The target is the C-terminal region of a Pseudomonas transcriptional regulatory protein.

Target sequence: MFRPPRTHEILTVEDLFLNVTQYKVVRDGKPLRLNPTNIEVLALLMRRSPAIVTQSEIATVLWGDGTLKNKNGVATRIHEIRQVVDIGFEVALIHTLHGVGYRLAAVEDAPEKGLVHQQS

Starting nanobody, numbered sequentially along the chain: EVQLVESGGGLVQAGGSLRLSCAASGFTSPIVATDWYRQAPGKQRVVVASILDDGGANYSNSVKGRFTISRDNAKNTVYLQMNSLKPEDTAVYYCAADSYDEDLGGDGEYWGQGTQVTVSS

A model of the two together, with the target as the first chain:
């Protein structure tokens, strides 16, 4: 049987690894458990890293369009993911940009003294 | 005005207990989750305990079994009961809450100003 293998999508940001095809998540060598829906949201954040992902974009992954089913539905999912990915780690990867969306990166924002351009 | 106010910090001997409170006011949308962070001198801020609106709680390995997060909906207050305190628990403790921000039309994250916990040997 020679169907070409699906390209395994492996995403890496810092010490966080996600094999999207196998739904396997590892941080700092430790396997993490997330349900498949939360893995899809995590994949979106990792694919877009370090760019901002809006609530509407996350809602599209969750419900098929960018409309919020309830005002707190995206926040609940992000918090479920954060509890697994970030709890107890000194480098938090999942950051809330108040009123805008979310970003997965090692640094929440670039320092003003740095040469990295701030995204507003 | 949305506010989170921490209280209950202080100086305590190792092995002792403290109960931190995070009182919420001014929220127009339900709070989705409340977290306790801590920041030790010279270190980054780390989540140590978290509670969802359905009561689901999670803890970092460093505090599991010693700390308990709970919520009193009538008082709009989240607590962190800290038992068997160790010198390494010395930090400023912050509460943070997630809720929809109606003024910005998106998810909001709100922070208290912090309360100092010092655990002496």
């Amino acid at each position: 049987m020679f169907r070409p293998p699906r390209t395994h999508e492996i995403l890496t940001v810092e010490d966080l690894f996600l094999n999207v095809t196998q739904y396997k998540v590892v941080r700092d060598g430790k396997p993490l458990r997330l349900n498949p829906t939360n893995i899809e949201v995590l994949a979106l954040l990792m694919r877009r890293s370090p760019a901002i992902v809006t609530q509407s974009e996350i809602a599209t992954v969750l419900w098929g369009d960018g409309t919020l089913k309830n005002k707190n539905g995206v926040a609940t999912r992000i918090h479920e993911i954060r509890q697994v990915v970030d709890i107890g780690f000194e480098v938090a990867l999942i950051h809330t940009l108040h009123g805008v969306g979310y970003r997965l990166a090692a640094v929440e924002d670039a320092p003003e003294k740095g040469l990295v351009h701030q995204q507003s | 005005e949305v506010q989170l106010v921490e209280s209950g910090g202080g100086l305590v001997q190792a092995g002792g207990s403290l109960r931190l409170s995070c009182a919420a006011s001014g929220f127009t949308s339900p709070i989705v989750a409340t977290d306790w962070y801590r920041q030790a001198p010279g270190k980054q801020r780390v989540v140590v305990a978290s509670i969802l609106d359905d009561g689901g709680a999670n803890y970092s390995n460093s505090v599991k079994g010693r700390f308990t997060i709970s919520r009193d909906n009538a008082k709009n207050t989240v607590y962190l009961q800290m038992n068997s305190l160790k010198p390494e628990d010395t930090a400023v403790y912050y509460c943070a809450a997630d809720s929809y921000d109606e003024d910005l039309g998106g998810d909001g994250e709100y922070w208290g100003q912090g309360t100092q916990v010092t655990v002496s040997s």

All structures here are modeled, and the binding effects estimated from them have not been tested by experiment.

## Candidate 1: E109Q

In the binder's CDR3, E109 forms a salt bridge with target R82, rests against T96 and hydrogen-bonds to H98 through its backbone. Changing it to glutamine brings a large predicted gain, and this candidate becomes the reference. Q109 keeps only the T96 contact, so the contacts do not explain the gain. One possibility is that a negative charge in this already acidic loop costs more than the salt bridge returns.

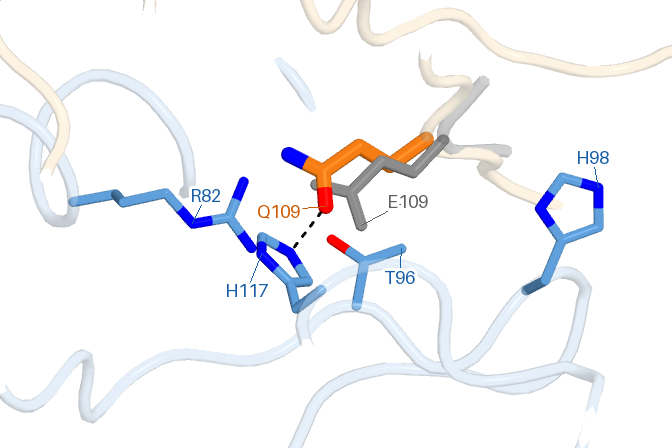
E109Q, with the old side chain in gray, the new one in orange, and target R82, T96, H98 and H117 in blue. These views use one predicted model apiece and draw its polar contacts as dashes; the description keeps to bonds found in a majority of the models.

## Candidate 2: S99K

Lysine replaces S99, a CDR3 residue that only grazes target N72. Computed binding goes down, so serine stays. K99 makes no better contact with N72, and binder N58 loses its packing against target Q83. The long, charged side chain appears to offer nothing in compensation.

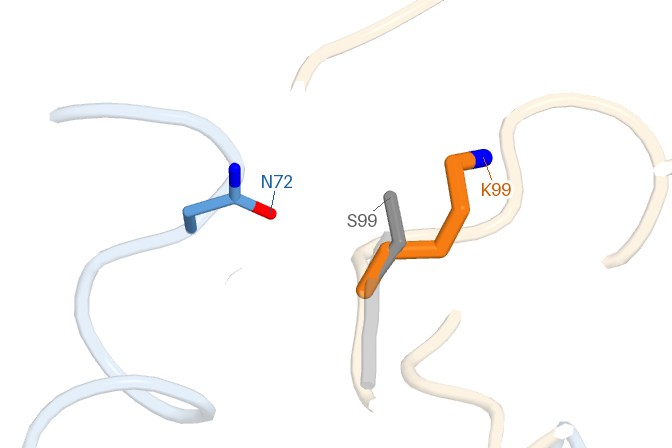
S99K beside target N72.

## Candidate 3: Y110F

Y110 in CDR3 lies against target H98 and hydrogen-bonds to it. Removing its hydroxyl with Y110F gives a predicted loss. The ring still meets H98, but its hydrogen bond is gone, as is the packing of binder N58 against target Q83. The hydroxyl probably contributes, since new hydrogen bonds from binder D101 and D107 do not make up the difference.

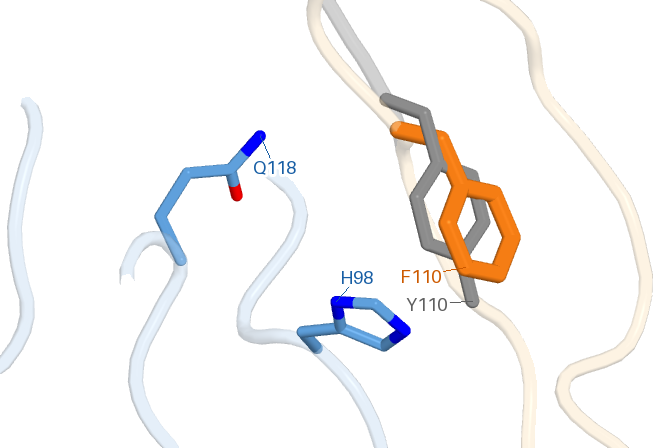
Y110F with target H98 and Q118.

## Candidate 4: S50H

S50 in CDR2 hydrogen-bonds to both H79 and Q83 on a target helix. With histidine in its place, computed binding falls sharply. H50 touches H79, Q83 and I87 but makes neither bond, and framework V46 loses contact with target G88 and F89. The ring is likely too bulky for a site that suits a small hydroxyl group.

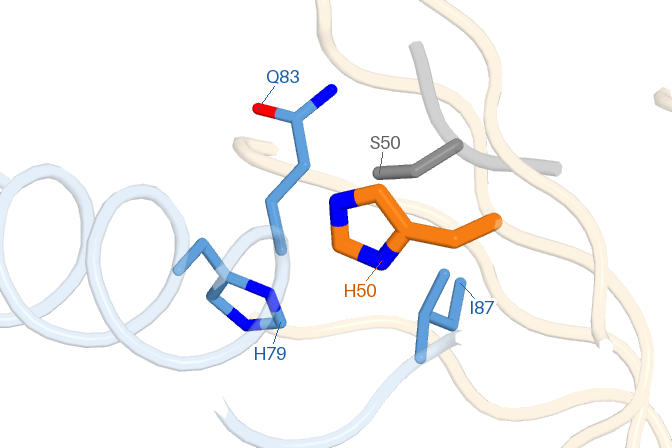
S50H with target H79, Q83 and I87.

## Candidate 5: Y110N

This mutation trades binder Y110, with its packing and hydrogen bond to target H98, for a short amide. The predicted loss is large. The model cannot place the binder reliably, so there are no new contacts to interpret. Asparagine may lack the reach and flat surface that tyrosine offers H98.

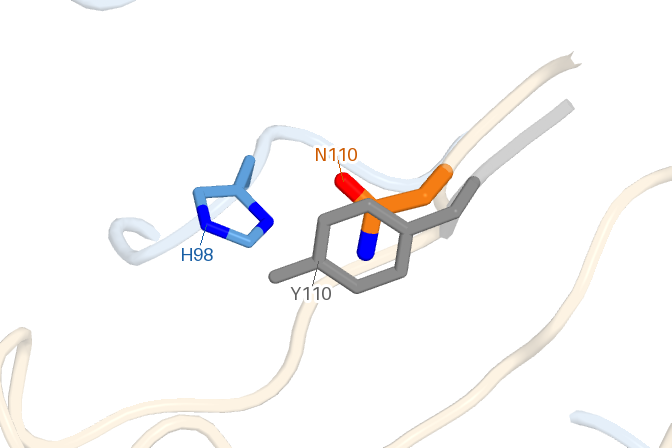
Y110N near target H98.

## Candidate 6: A33G

A33 in CDR1 sits against target H79, and glycine removes its methyl group. Computed binding goes up, and A33G joins E109Q in the reference. G33 hardly contacts H79, but binder L52 now reaches target E80, and binder N58 hydrogen-bonds to the backbone of target Q83. The extra room plausibly lets CDR2 settle against the helix.

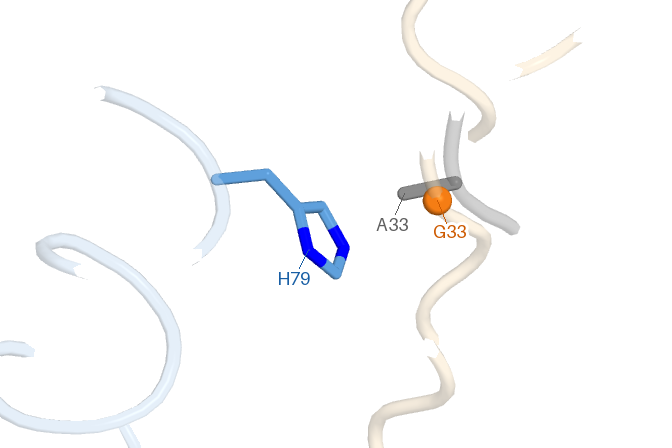
A33G beside target H79.

## Candidate 7: G33N

Asparagine goes in at binder G33, which only brushes target H79. The result is a large predicted loss, and glycine is kept. N33 packs against H79 and hydrogen-bonds to it, but binder D35 loses its own bond to that histidine, and binder L52 leaves target E80. A side chain here seems to displace better interactions, consistent with glycine also outranking alanine.

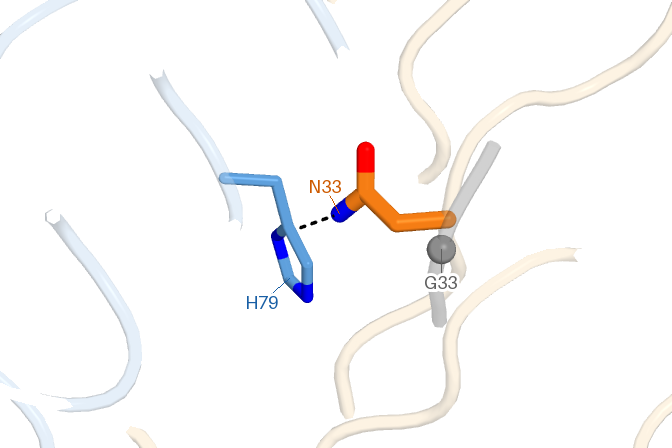
G33N beside target H79.

## Candidate 8: D107L

D107 in CDR3 hydrogen-bonds to target Q55, Y102 and the backbone of A75, while its own backbone pairs with target G99. Leucine at this position sends computed binding steeply down. No dependable binding pose emerges. Although similar in size, leucine has a side chain that cannot accept hydrogen bonds, so it probably dismantles a polar anchor.

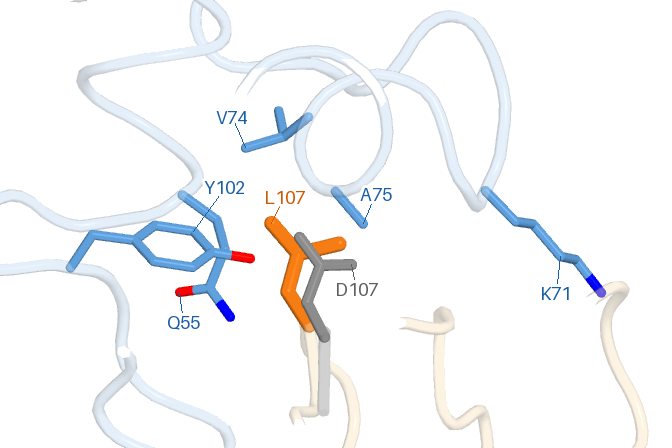
D107L among target Q55, K71, V74, A75 and Y102.

## Candidate 9: Y110K

In the current reference, binder Y110 leans on target H98 without a hydrogen bond. Mutation to lysine lowers computed binding. K110 finds no lasting contact with the target, although binder D98 gains a hydrogen bond to target H79. A flexible chain appears to be a poor substitute for the ring.

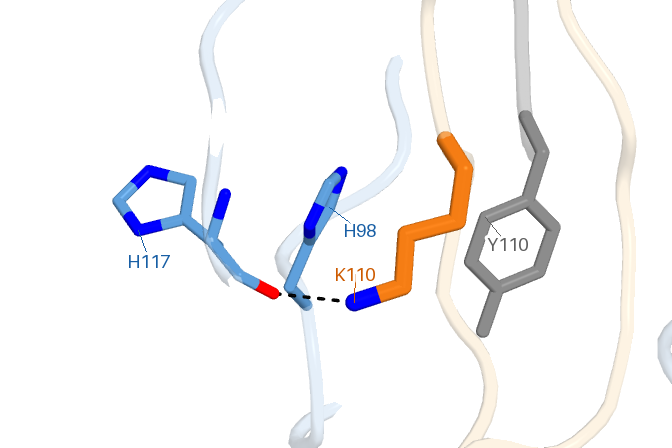
Y110K with target H98 and H117.

## Candidate 10: G108V

Valine adds a branched side chain at CDR3 G108, which lies at the edge of contact with target T96 and H98. Computed binding is essentially unchanged, and the reference keeps glycine. V108 packs against H98 while binder L104 loses target G99, so the two changes may cancel.

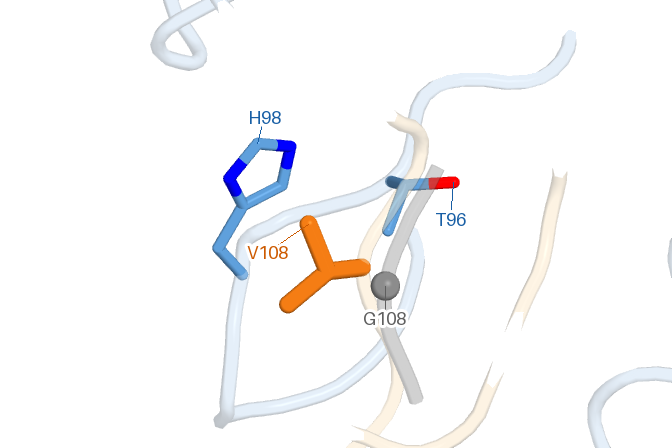
G108V with target T96 and H98.

## Candidate 11: Y110Q

Glutamine replaces binder Y110, removing the ring that rests on target H98. A predicted loss follows, and tyrosine stays. Q110 holds no stable target contact. Elsewhere, binder L52 and D98 gain contacts, while framework V46 loses target F89. Taken together, the substitutions at 110 suggest that both the ring and the hydroxyl of tyrosine are useful.

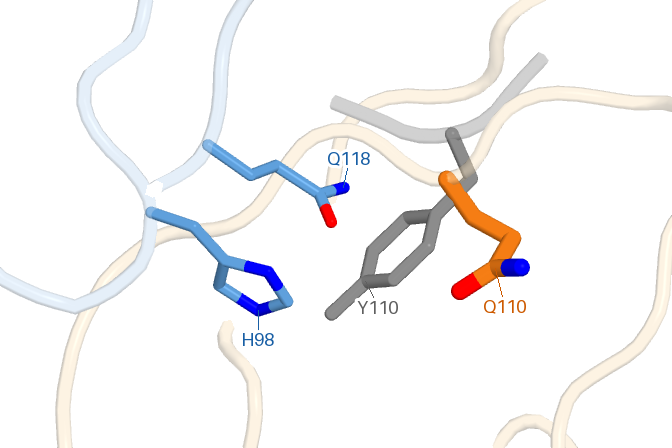
Y110Q with target H98 and Q118.

## Candidate 12: Q109R

Binder Q109 touches target T96 and, in this reference, hydrogen-bonds to target H98 through its backbone. Arginine raises computed binding and is carried forward with A33G. R109 keeps both contacts and also packs against target R82, despite their like charges. Binder D98 gains a hydrogen bond to target H79, and binder L52 and Y100 add packing against target Q83 and N72, respectively. The added packing may outweigh the repulsion, which the acidic residues of CDR3 could soften.

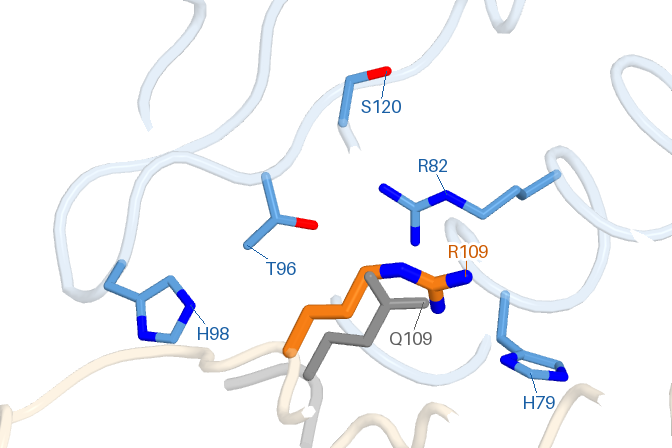
Q109R among target H79, R82, T96, H98 and S120.

## Candidate 13: D35Y

D35 in CDR1 hydrogen-bonds to target H79. Putting tyrosine there causes a large predicted loss. Y35 still bonds to H79 and also packs against it, but binder S50 loses its bond to that residue. Framework V46 loses its packing against target G88, and V47 its backbone bond to the same glycine. The larger side chain probably pushes this part of the binder away from the target.

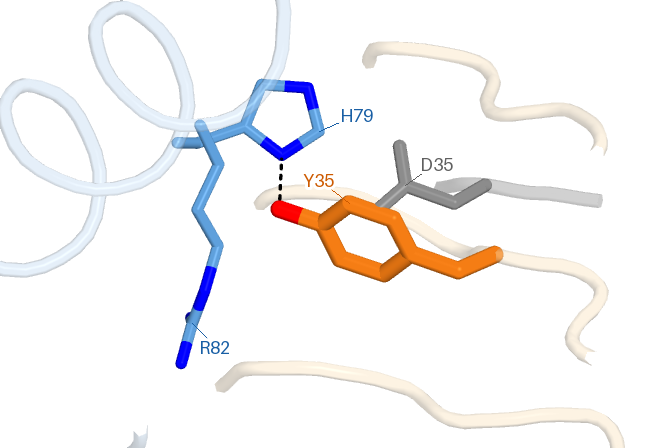
D35Y with target H79 and R82.

## Candidate 14: Y59F

Y59 in CDR2 makes only glancing contact with target I87. With phenylalanine, computed binding holds level, and the mutation is not retained. F59 is just as peripheral, which suggests the hydroxyl matters little. A new hydrogen bond from the backbone of binder G56 to target Q83 brings no evident benefit.

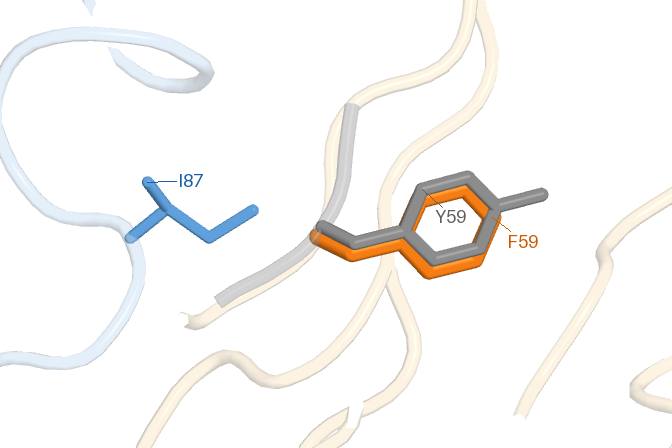
Y59F near target I87.

## Candidate 15: P30L

Leucine replaces CDR1 P30, whose backbone hydrogen-bonds to target N72. There is no clear predicted gain or loss, so proline remains. L30 packs against N72 instead, binder Y100 loses its contacts with N72, and binder G56 gains a backbone bond to target Q83. This looks like an even exchange of interactions.

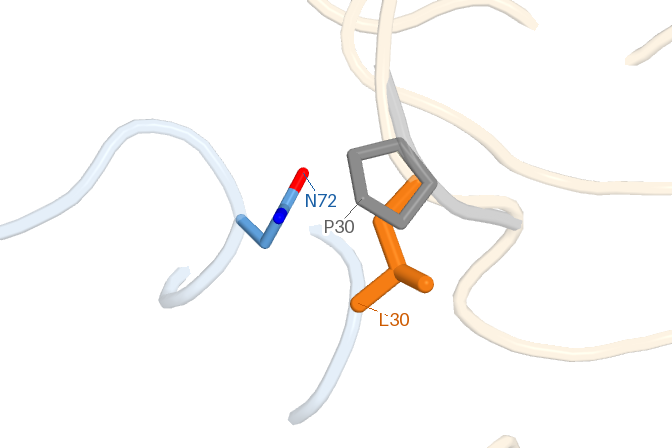
P30L beside target N72.

## The resulting design

Candidate 12 is the best overall. It differs from the start by A33G and E109R, with a large predicted gain in binding and a confidently modeled interface.

Final sequence: EVQLVESGGGLVQAGGSLRLSCAASGFTSPIVGTDWYRQAPGKQRVVVASILDDGGANYSNSVKGRFTISRDNAKNTVYLQMNSLKPEDTAVYYCAADSYDEDLGGDGRYWGQGTQVTVSS

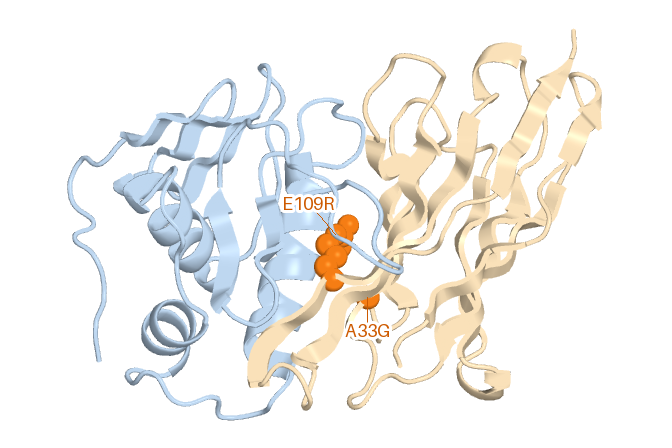
The final complex, with the target in pale blue, the binder in pale orange and the side chains that differ from the start as orange spheres.

## What the predictions favor

Against the target helix bearing H79 and Q83, the predictions favor small binder residues: glycine at 33, and the short hydrogen-bonding side chains of D35 and S50. These appear to leave room for L52 and N58 to meet the helix, and for framework V46 and V47 to meet the target loop from I87 to E90. Larger residues tried at 33, 35 and 50 lower computed binding even when they make contacts of their own.

In CDR3, the models favor aspartate at 107 for the polar site around target Q55 and Y102, and tyrosine at 110 against target H98. At 109 they prefer arginine to glutamine and glutamine to glutamate, even though target R82 is nearby. The mutations tried at binder positions 30, 59 and 108 make little difference.

The predictions argue against bulk facing target H79, leucine at 107, lysine at 99, any of the tested replacements for Y110, and keeping glutamate at 109 for the sake of its salt bridge.